Substitution analysis of a minibinder designed against a flavodoxin

The target was a flavodoxin from Candidatus Methanomethylicaceae, or possibly one domain of it.

Target sequence: MMDMKPLVVYYSRTGNTRMVAEKIASLLGCELAEIVDLKNRKGLFGFLGAGYSSYTRKLTQIKAPDQDPSAYDLIVVGTPIWAGNITPAVRTYLTKIVPEVAQEKKYALFYTSYSSEQPKAVKDFCTLIKGDPVAKLSVLHKDVKSGKFDPQVQAFVEALRSSEKEKSS

Starting minibinder, 68 residues: MTRDEVIEKIKEIVEELDENSGLPKAITRRLKRAQRRGTLRSEPEEFDKDELEDIYMFLKIHLDLGRQ

Backbone model:
Amino acid sequence: MMDMKPLVVYYSRTGNTRMVAEKIASLLGCELAEIVDLKNRKGLFGFLGAGYSSYTRKLTQIKAPDQDPSAYDLIVVGTPIWAGNITPAVRTYLTKIVPEVAQEKKYALFYTSYSSEQPKAVKDFCTLIKGDPVAKLSVLHKDVKSGKFDPQVQAFVEALRSSEKEKSS
Amino acid sequence: MTRDEVIEKIKEIVEELDENSGLPKAITRRLKRAQRRGTLRSEPEEFDKDELEDIYMFLKIHLDLGRQ
Repeated sequence: MMDMKPLVVYYSRTGNTRMVAEKIASLLGCELAEIVDLKNRKGLFGFLGAGYSSYTRKLTQIKAPDQDPSAYDLIVVGTPIWAGNITPAVRTYLTKIVPEVAQEKKYALFYTSYSSEQPKAVKDFCTLIKGDPVAKLSVLHKDVKSGKFDPQVQAFVEALRSSEKEKSS
Repeated sequence: MTRDEVIEKIKEIVEELDENSGLPKAITRRLKRAQRRGTLRSEPEEFDKDELEDIYMFLKIHLDLGRQ
């Protein structure tokens, strides 16, 4: 159990990111909150539109989670990577829902993708939170499908717990 | 542009796609199949004009990249 009050917030289209988010929230013993993208992301056209929107840093219409982010010390944000970037749903959440001035609020990032290196997505995330995440986790789609991501999540959660000592200083 | 004009531009781009386009081969095949089956018409009905413009722009960027 952490002294910081974490919230895991994620967007998932096909369930890969949800599976990782569920494991993280279980290990942290915290609430899990889904961002719902209200634009149609289904099928071939949904895929094409999603790629363009992520690539060009567009926002979208979302149903934000019921949880108020101001009530939490650590926001653990999860997203799939589309066209090399974070999704419009996550970008919208960070831009419109989370307060820009997050006194004592910390962020962490996890993402699911076909490759582990996502420098554009990480850079954009850092810009949106006006800082650096306390920990990052990359999980390949193949490792989600095979269920071979437990050690990565355990290391990520340990890194989050270590960041509590930095909070007190 | 009107919604119908955007749909027609999408259809025109799909006709021009080939193995040299910047899209993944599997995506190009799915688009060509959808065009042959007429489902490009039915899929646009589920999307608003702004969403269709995004799709058009994504396809155009990849077609243009394949021509460079």

The target's site comprised a largely hydrophobic helical surface (Leu44 to Gly49, Tyr52 and Ser53) flanked by polar loop residues (Lys39, Asn40, Lys42 and Lys58). All structures and binding effects were model predictions, which experiments might not reproduce. Below, residues belong to the binder unless assigned to the target.

1. The change p.Ile13Val + p.Leu40Gly gave a better predicted binder and was carried forward. The starting design could not be placed reliably on the target, whereas this variant could. Neither Val13 in helix 1 nor Gly40 in helix 3 made a persistent contact, so the benefit may have arisen indirectly, through the packing of the binder's own helices.

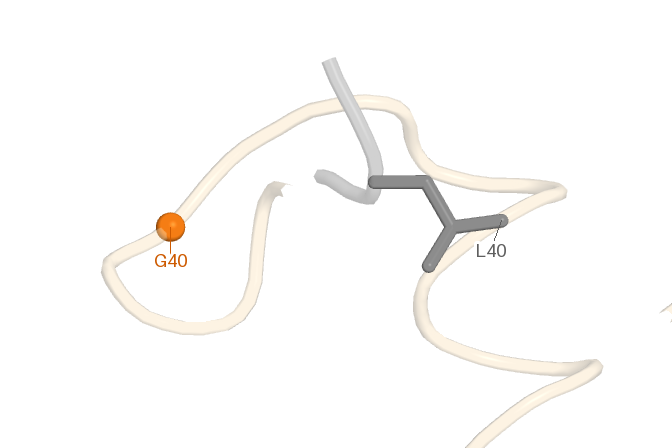
The site of p.Leu40Gly is overlaid with the old residue gray and the new orange; target residues, blue in other close-ups, are too distant to appear. Throughout, dashed lines are the polar contacts of just the one model drawn; only those that persist from model to model count as bonds in the text.

2. Computed binding fell sharply with p.Phe58Arg + p.Leu59Ile. In helix 4, Phe58 had rested against target Leu48 and Tyr52, and Leu59 against target Leu48, but the variant had no dependable placement. A charge facing this hydrophobic surface was a plausible cause, although the altered branching at position 59 may have contributed.

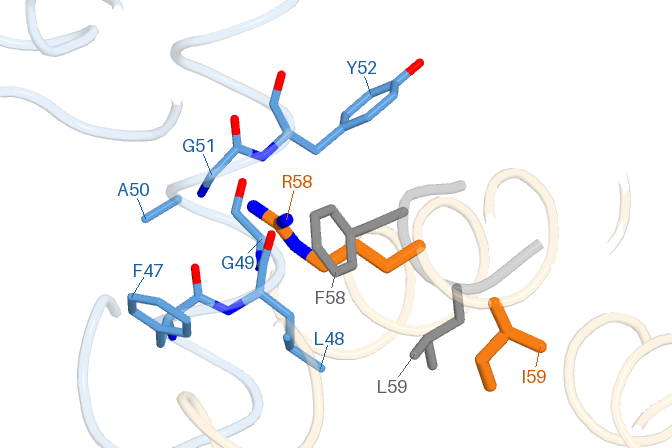
The change p.Phe58Arg + p.Leu59Ile is overlaid on the earlier pose beside target Leu48 and Tyr52.

3. The combination p.Arg30Gln + p.Ser42Lys + p.Phe58Val was predicted to be severely damaging. Arg30 in helix 2 had lain against target Leu44, Ser42 in helix 3 against target Phe45, and Phe58 against target Leu48 and Tyr52. With three contact points altered together, the model found no convincing complex, and no single substitution could be blamed.

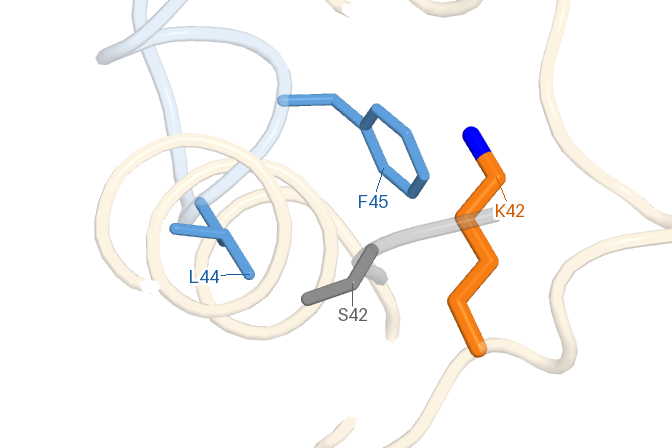
An overlay shows p.Ser42Lys near target Leu44 and Phe45.

4. With p.Gly22Ala + p.Phe58Ala, computed binding went up, and this became the best design so far. Ala58 still met target Leu48 but no longer reached target Tyr52, while loop position 22 stayed off the interface. Val14 gained contact with target Phe45 as Ser42 lost it, and Asp54 ceased packing against target Lys58. The smaller side chain may have let the binder settle differently, though its effect was not isolated.

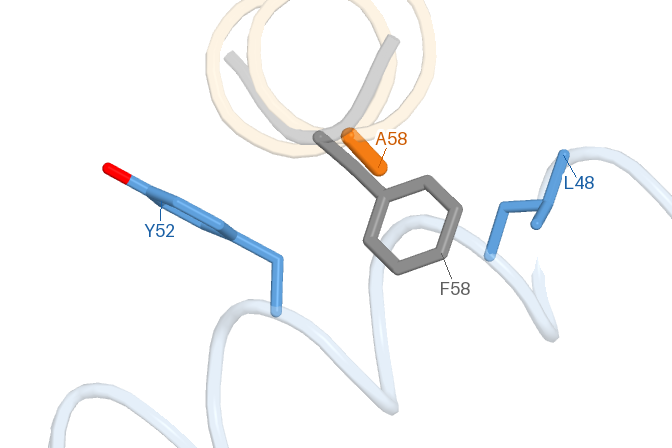
The change p.Phe58Ala is shown with target Leu48 and Tyr52.

5. The variant p.Gln35Leu + p.Met57Phe was a poorer predicted binder. Leu35 in helix 2 engaged target Phe45, which glutamine had only grazed, and Phe57 in helix 4 kept methionine's contact with target Tyr52. However, Val14 parted from target Phe45 and Leu31 from target Leu48, suggesting that the added hydrophobic surface disturbed neighbouring packing.

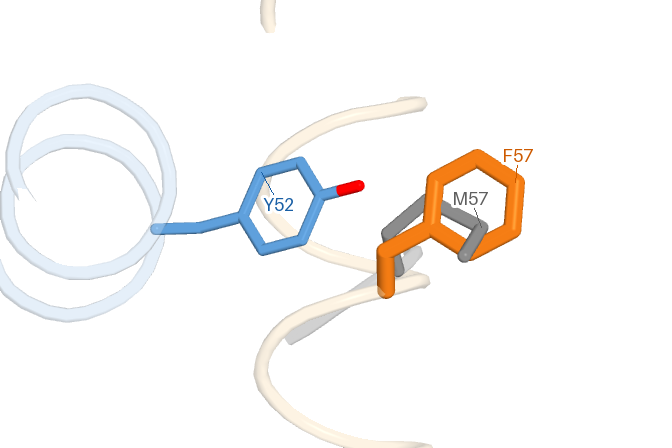
Target Tyr52 is drawn beside p.Met57Phe.

6. By the model, p.Ile27Asn + p.Ala58Phe made binding far less likely. Ile27 in helix 2 had contacted target Leu44, and Ala58 target Leu48; afterwards no reliable arrangement remained. Since Phe58 had been compatible with a defined complex after step 1, suspicion fell on the polar asparagine facing a leucine, though the restored bulk could also have mattered.

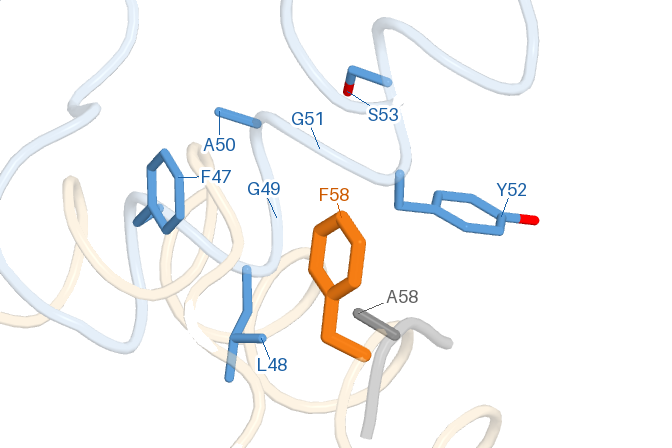
An overlay places p.Ala58Phe beside target Phe47 to Ser53.

7. Introducing p.Ile27Leu + p.Ile55His produced a much poorer predicted binder. The isoleucines had covered target Leu44 and Phe45, respectively, and without them the binder's position became uncertain. Histidine in helix 4 was the larger chemical departure, bringing a polar ring to a hydrophobic contact, but the shape of residue 27 may also have counted.

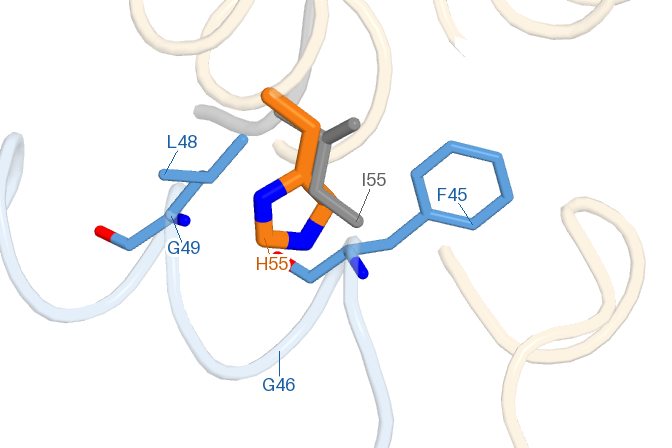
The change p.Ile55His appears with target Phe45, Gly46, Leu48 and Gly49.

8. The change p.Glu15Ala + p.Gly40Ile + p.Pro44Leu was predicted to be strongly advantageous and became the best design so far. In helix 3, Ile40 gained contact with target Phe45, and the binder's Leu44 met the same ring, as proline had. Asp48 formed a salt bridge to target Lys39, while Val14 left target Phe45 and Asp54 left target Gly49. Ala15 lay outside the interface. Fuller enclosure of the ring and a more regular helix without proline were both plausible explanations.

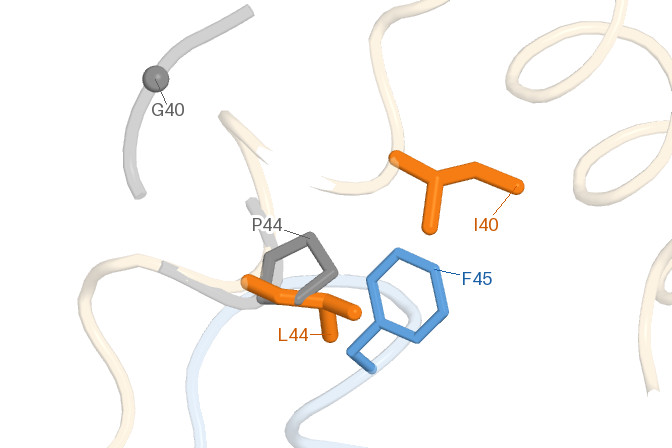
Target Phe45 is shown with p.Gly40Ile + p.Pro44Leu.

9. After p.Phe47Ile + p.Glu51Leu + p.Asp54Met, computed binding dropped steeply. Loop residue Phe47 had covered target Asn40, Phe45 and Gly46. In helix 4, Glu51 had hydrogen-bonded to the backbone of target Asn40, and Asp54 had made a hydrogen bond to target Ser53 and a salt bridge to target Lys58. Nonpolar replacements could not supply these bonds, which probably contributed to the loss of a credible complex.

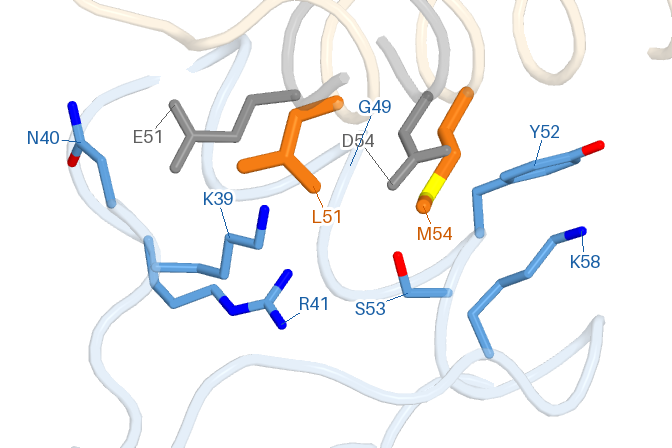
The change p.Glu51Leu + p.Asp54Met is shown among target Lys39, Asn40, Ser53 and Lys58.

10. The pair p.Ile10Leu + p.Ile55Met was predicted to be highly damaging. Position 10 in helix 1 lost a marginal contact with target Phe45, Met55 still met that ring, and Glu46 lost its backbone hydrogen bond to target Asn40. These modest differences did not fully explain so large an effect.

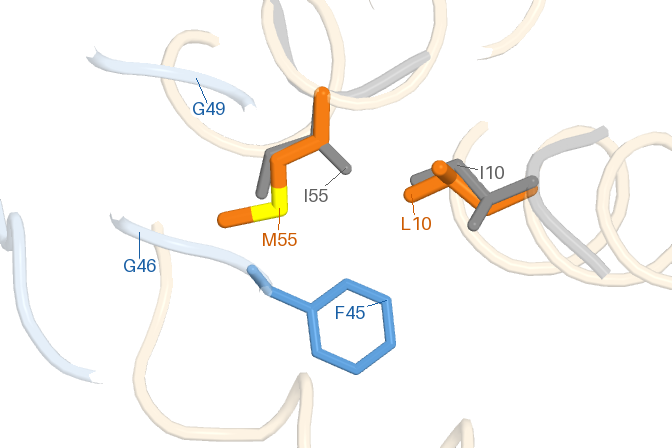
Target Phe45, Gly46 and Gly49 accompany p.Ile10Leu + p.Ile55Met.

11. With p.Asp50Asn + p.Glu51Gln, the design was less likely to bind, by the model. Asn50 in helix 4 forfeited the salt bridge to target Lys39. Gln51 still contacted that lysine and hydrogen-bonded to the backbone of target Asn40, but no longer packed against it. Glu46 exchanged its backbone bond to target Asn40 for another hydrogen bond. Because the amides roughly preserved size, the result pointed to a preference for negative charge here.

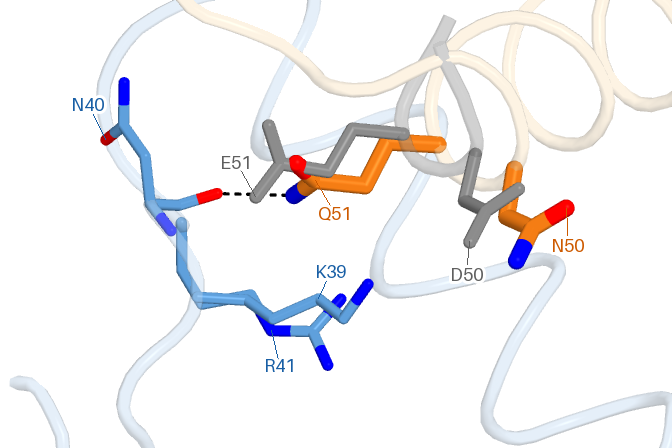
The change p.Asp50Asn + p.Glu51Gln is drawn with target Lys39, Asn40 and Arg41.

12. A far poorer predicted binder resulted from p.Leu31Met + p.Leu44Trp + p.Glu51Asp. Leu31 in helix 2 had spanned target Leu44, Phe45 and Leu48, but the variant could not be positioned with confidence. Methionine may have fitted that patch less well, tryptophan may have crowded target Phe45, or the shorter aspartate may have failed to reach target Asn40.

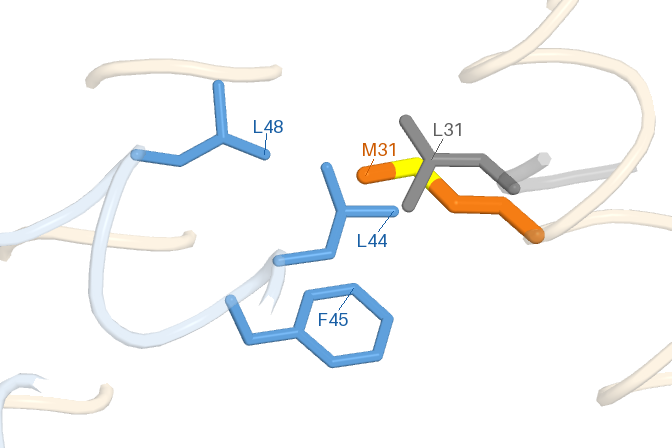
Target Leu44, Phe45 and Leu48 are drawn around p.Leu31Met.

13. Computed binding went down greatly with p.Leu23Ser + p.Glu51Lys. Loop position 23 lost a faint contact with target Leu48. Lys51 abandoned target Lys39 and Asn40 for target Gly46 and Gly49, bonding to the former glycine's backbone and lying near target Arg41. Repulsion between these positive charges was a likely contributor, consistent with step 11.

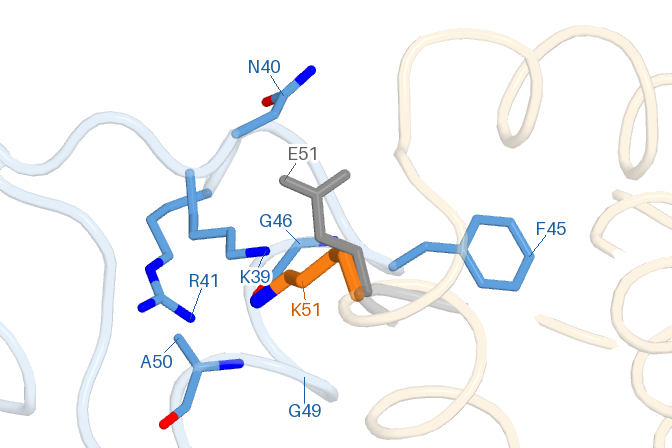
The change p.Glu51Lys appears with target Lys39, Asn40, Arg41, Gly46 and Gly49.

14. The model rated p.Phe47Ala + p.Leu59Gly much less likely to bind. Ala47 only brushed target Asn40 and no longer reached target Phe45 or Gly46, Gly59 lost target Leu48, and the Glu46 backbone bond disappeared. Both truncations removed hydrophobic packing, and glycine may also have loosened helix 4.

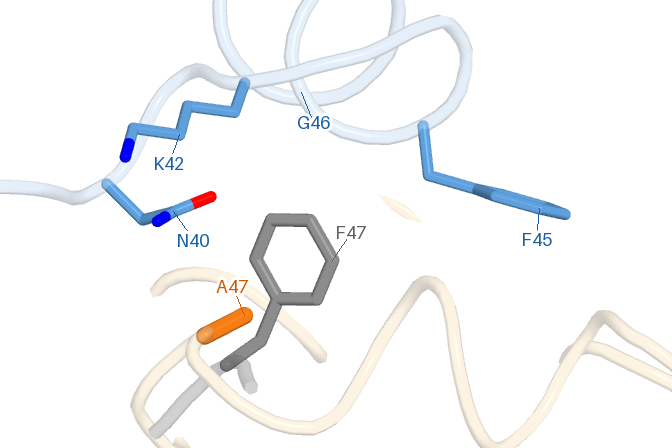
Target Asn40, Lys42, Phe45 and Gly46 are shown with p.Phe47Ala.

15. The change p.Leu31Met + p.Phe47Ala + p.Asp50Phe was predicted to be very damaging. Met31 kept target Leu44 and Phe45 but missed target Leu48, Ala47 made no lasting contact, and Phe50 merely grazed target Lys39 in place of a salt bridge. The Glu46 backbone bond was again lost. New packing of Ile10 and Val14 against target Phe45, and Leu23 against target Leu48, evidently did not compensate.

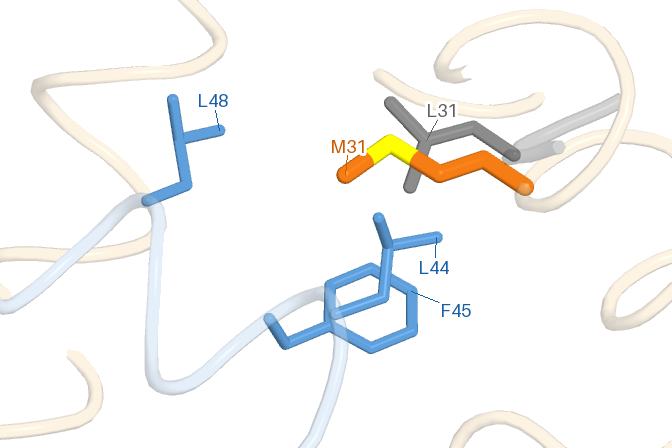
The change p.Leu31Met is viewed beside target Leu44, Phe45 and Leu48.

16. The loop variant p.Glu46Met + p.Phe47Leu was a much poorer predicted binder. Met46 lacked the backbone hydrogen bond to target Asn40, while Leu47 contacted that asparagine but not target Phe45 or Gly46. Together with the isoleucine and alanine variants, this suggested that position 47 needed the reach of an aromatic ring, perhaps also to hold the loop in place.

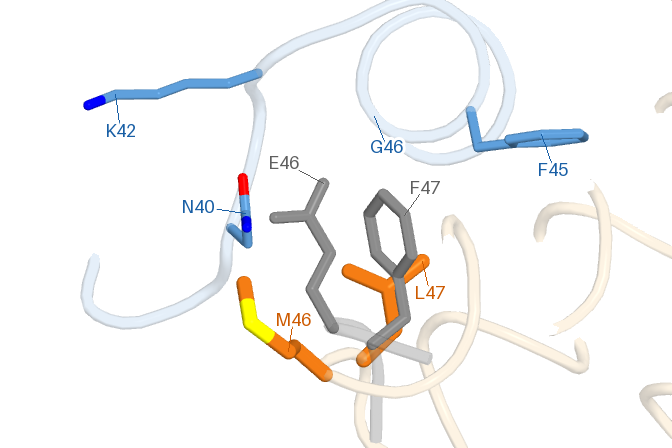
Target Asn40, Lys42, Phe45 and Gly46 accompany p.Glu46Met + p.Phe47Leu.

17. With p.Leu31Glu + p.Ala58Val, computed binding declined sharply. Glu31 retained only target Phe45, losing both target leucines. Val58 added contact with target Tyr52, but Ile61 lost that ring and Asp54 its hydrogen bond to target Ser53. A carboxylate in the hydrophobic patch was probably costly, and valine may have displaced helix 4.

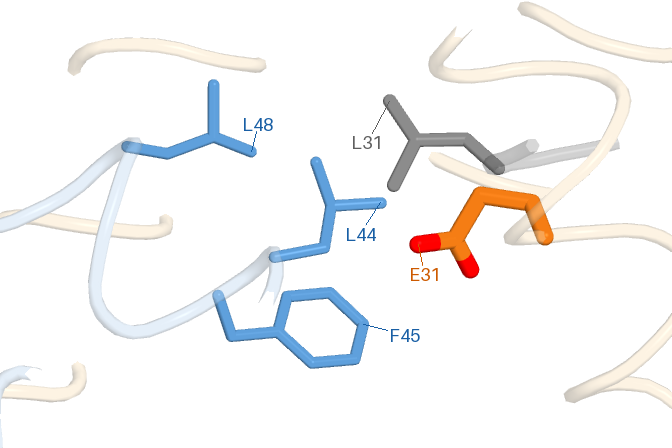
The change p.Leu31Glu is shown with target Leu44, Phe45 and Leu48.

18. The pair p.Glu46Arg + p.Ile61Thr was predicted to be tolerated, roughly matching the best design so far without replacing it. Arg46 preserved the backbone hydrogen bond to target Asn40 despite the charge reversal, as a main-chain interaction can. Thr61 in helix 4 only skimmed target Tyr52, suggesting that isoleucine's fuller contact was dispensable.

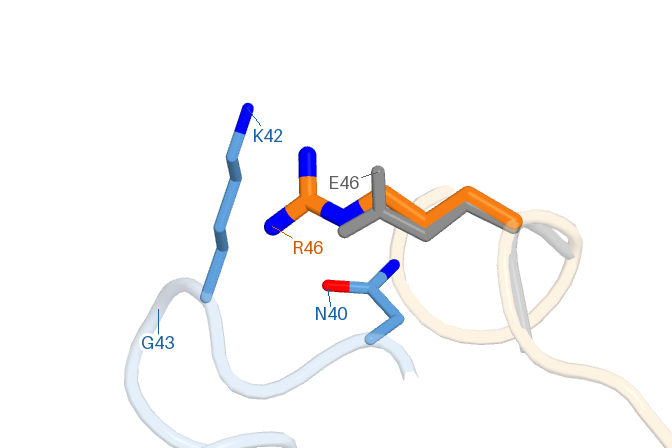
Target Asn40, Lys42 and Gly43 are drawn near p.Glu46Arg.

19. The variant p.Leu31Gly + p.Leu59Tyr was far less likely to bind, by the model. Gly31 lost all of leucine's contacts, although Tyr59 reached target Phe45 as well as target Leu48. Ile27 moved from target Leu44 to target Leu48, Ile40 left target Phe45, and Asp54 lost its bond to target Ser53. The larger ring apparently could not make up for the missing leucine and may itself have shifted the interface.

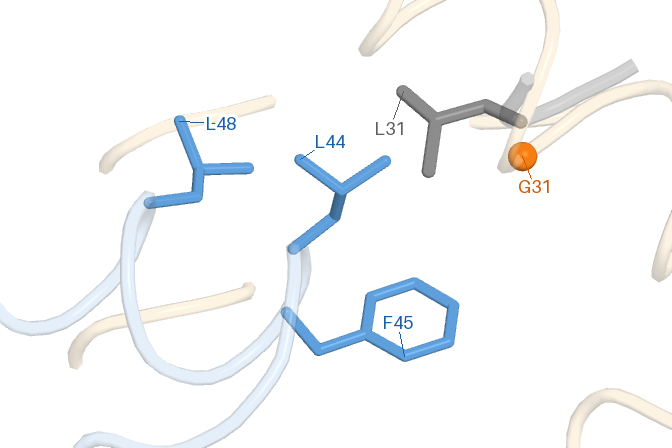
The change p.Leu31Gly appears beside target Leu44, Phe45 and Leu48.

The best design overall came from step 8. It was a far better predicted binder than the start, had a confidently modelled interface, and carried p.Ile13Val + p.Glu15Ala + p.Gly22Ala + p.Leu40Ile + p.Pro44Leu + p.Phe58Ala.

Final sequence: MTRDEVIEKIKEVVAELDENSALPKAITRRLKRAQRRGTIRSELEEFDKDELEDIYMALKIHLDLGRQ

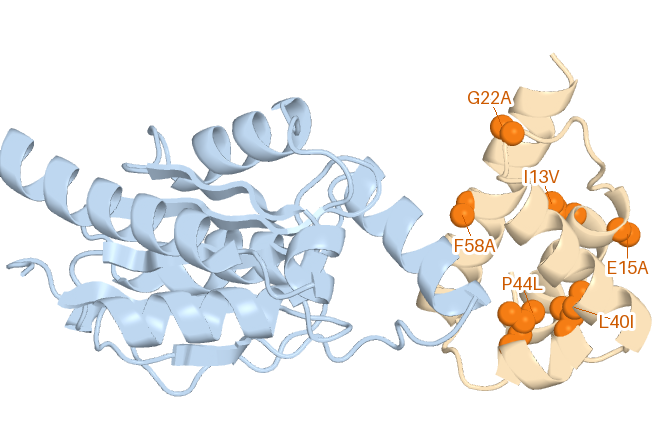
The final complex shows the target in pale blue, the binder in pale orange and the side chains differing from the start as orange spheres.

Because substitutions were always combined, preferences at single positions remained inferences. The predictions favored closely fitting aliphatic side chains over the target's hydrophobic helix: Ile27 at target Leu44; Ile40, Leu44 and Ile55 around target Phe45; a small Ala58 and Leu59 at target Leu48; and Leu31 bridging all three target residues. They also favored an aromatic Phe47 across target Asn40, Phe45 and Gly46, beside an intact backbone bond from position 46. At the margins, the favored design placed acidic Asp48, Asp50 and Glu51 near target Lys39 and Asn40, Asp54 at target Ser53 and Lys58, and Met57 against target Tyr52. The side chains at positions 46 and 61 appeared more permissive. The predictions disfavored polar or charged groups in the central hydrophobic patch, truncation of Leu31 or Phe47, neutralizing or reversing the acidic edge of helix 4, and added bulk that cost existing contacts.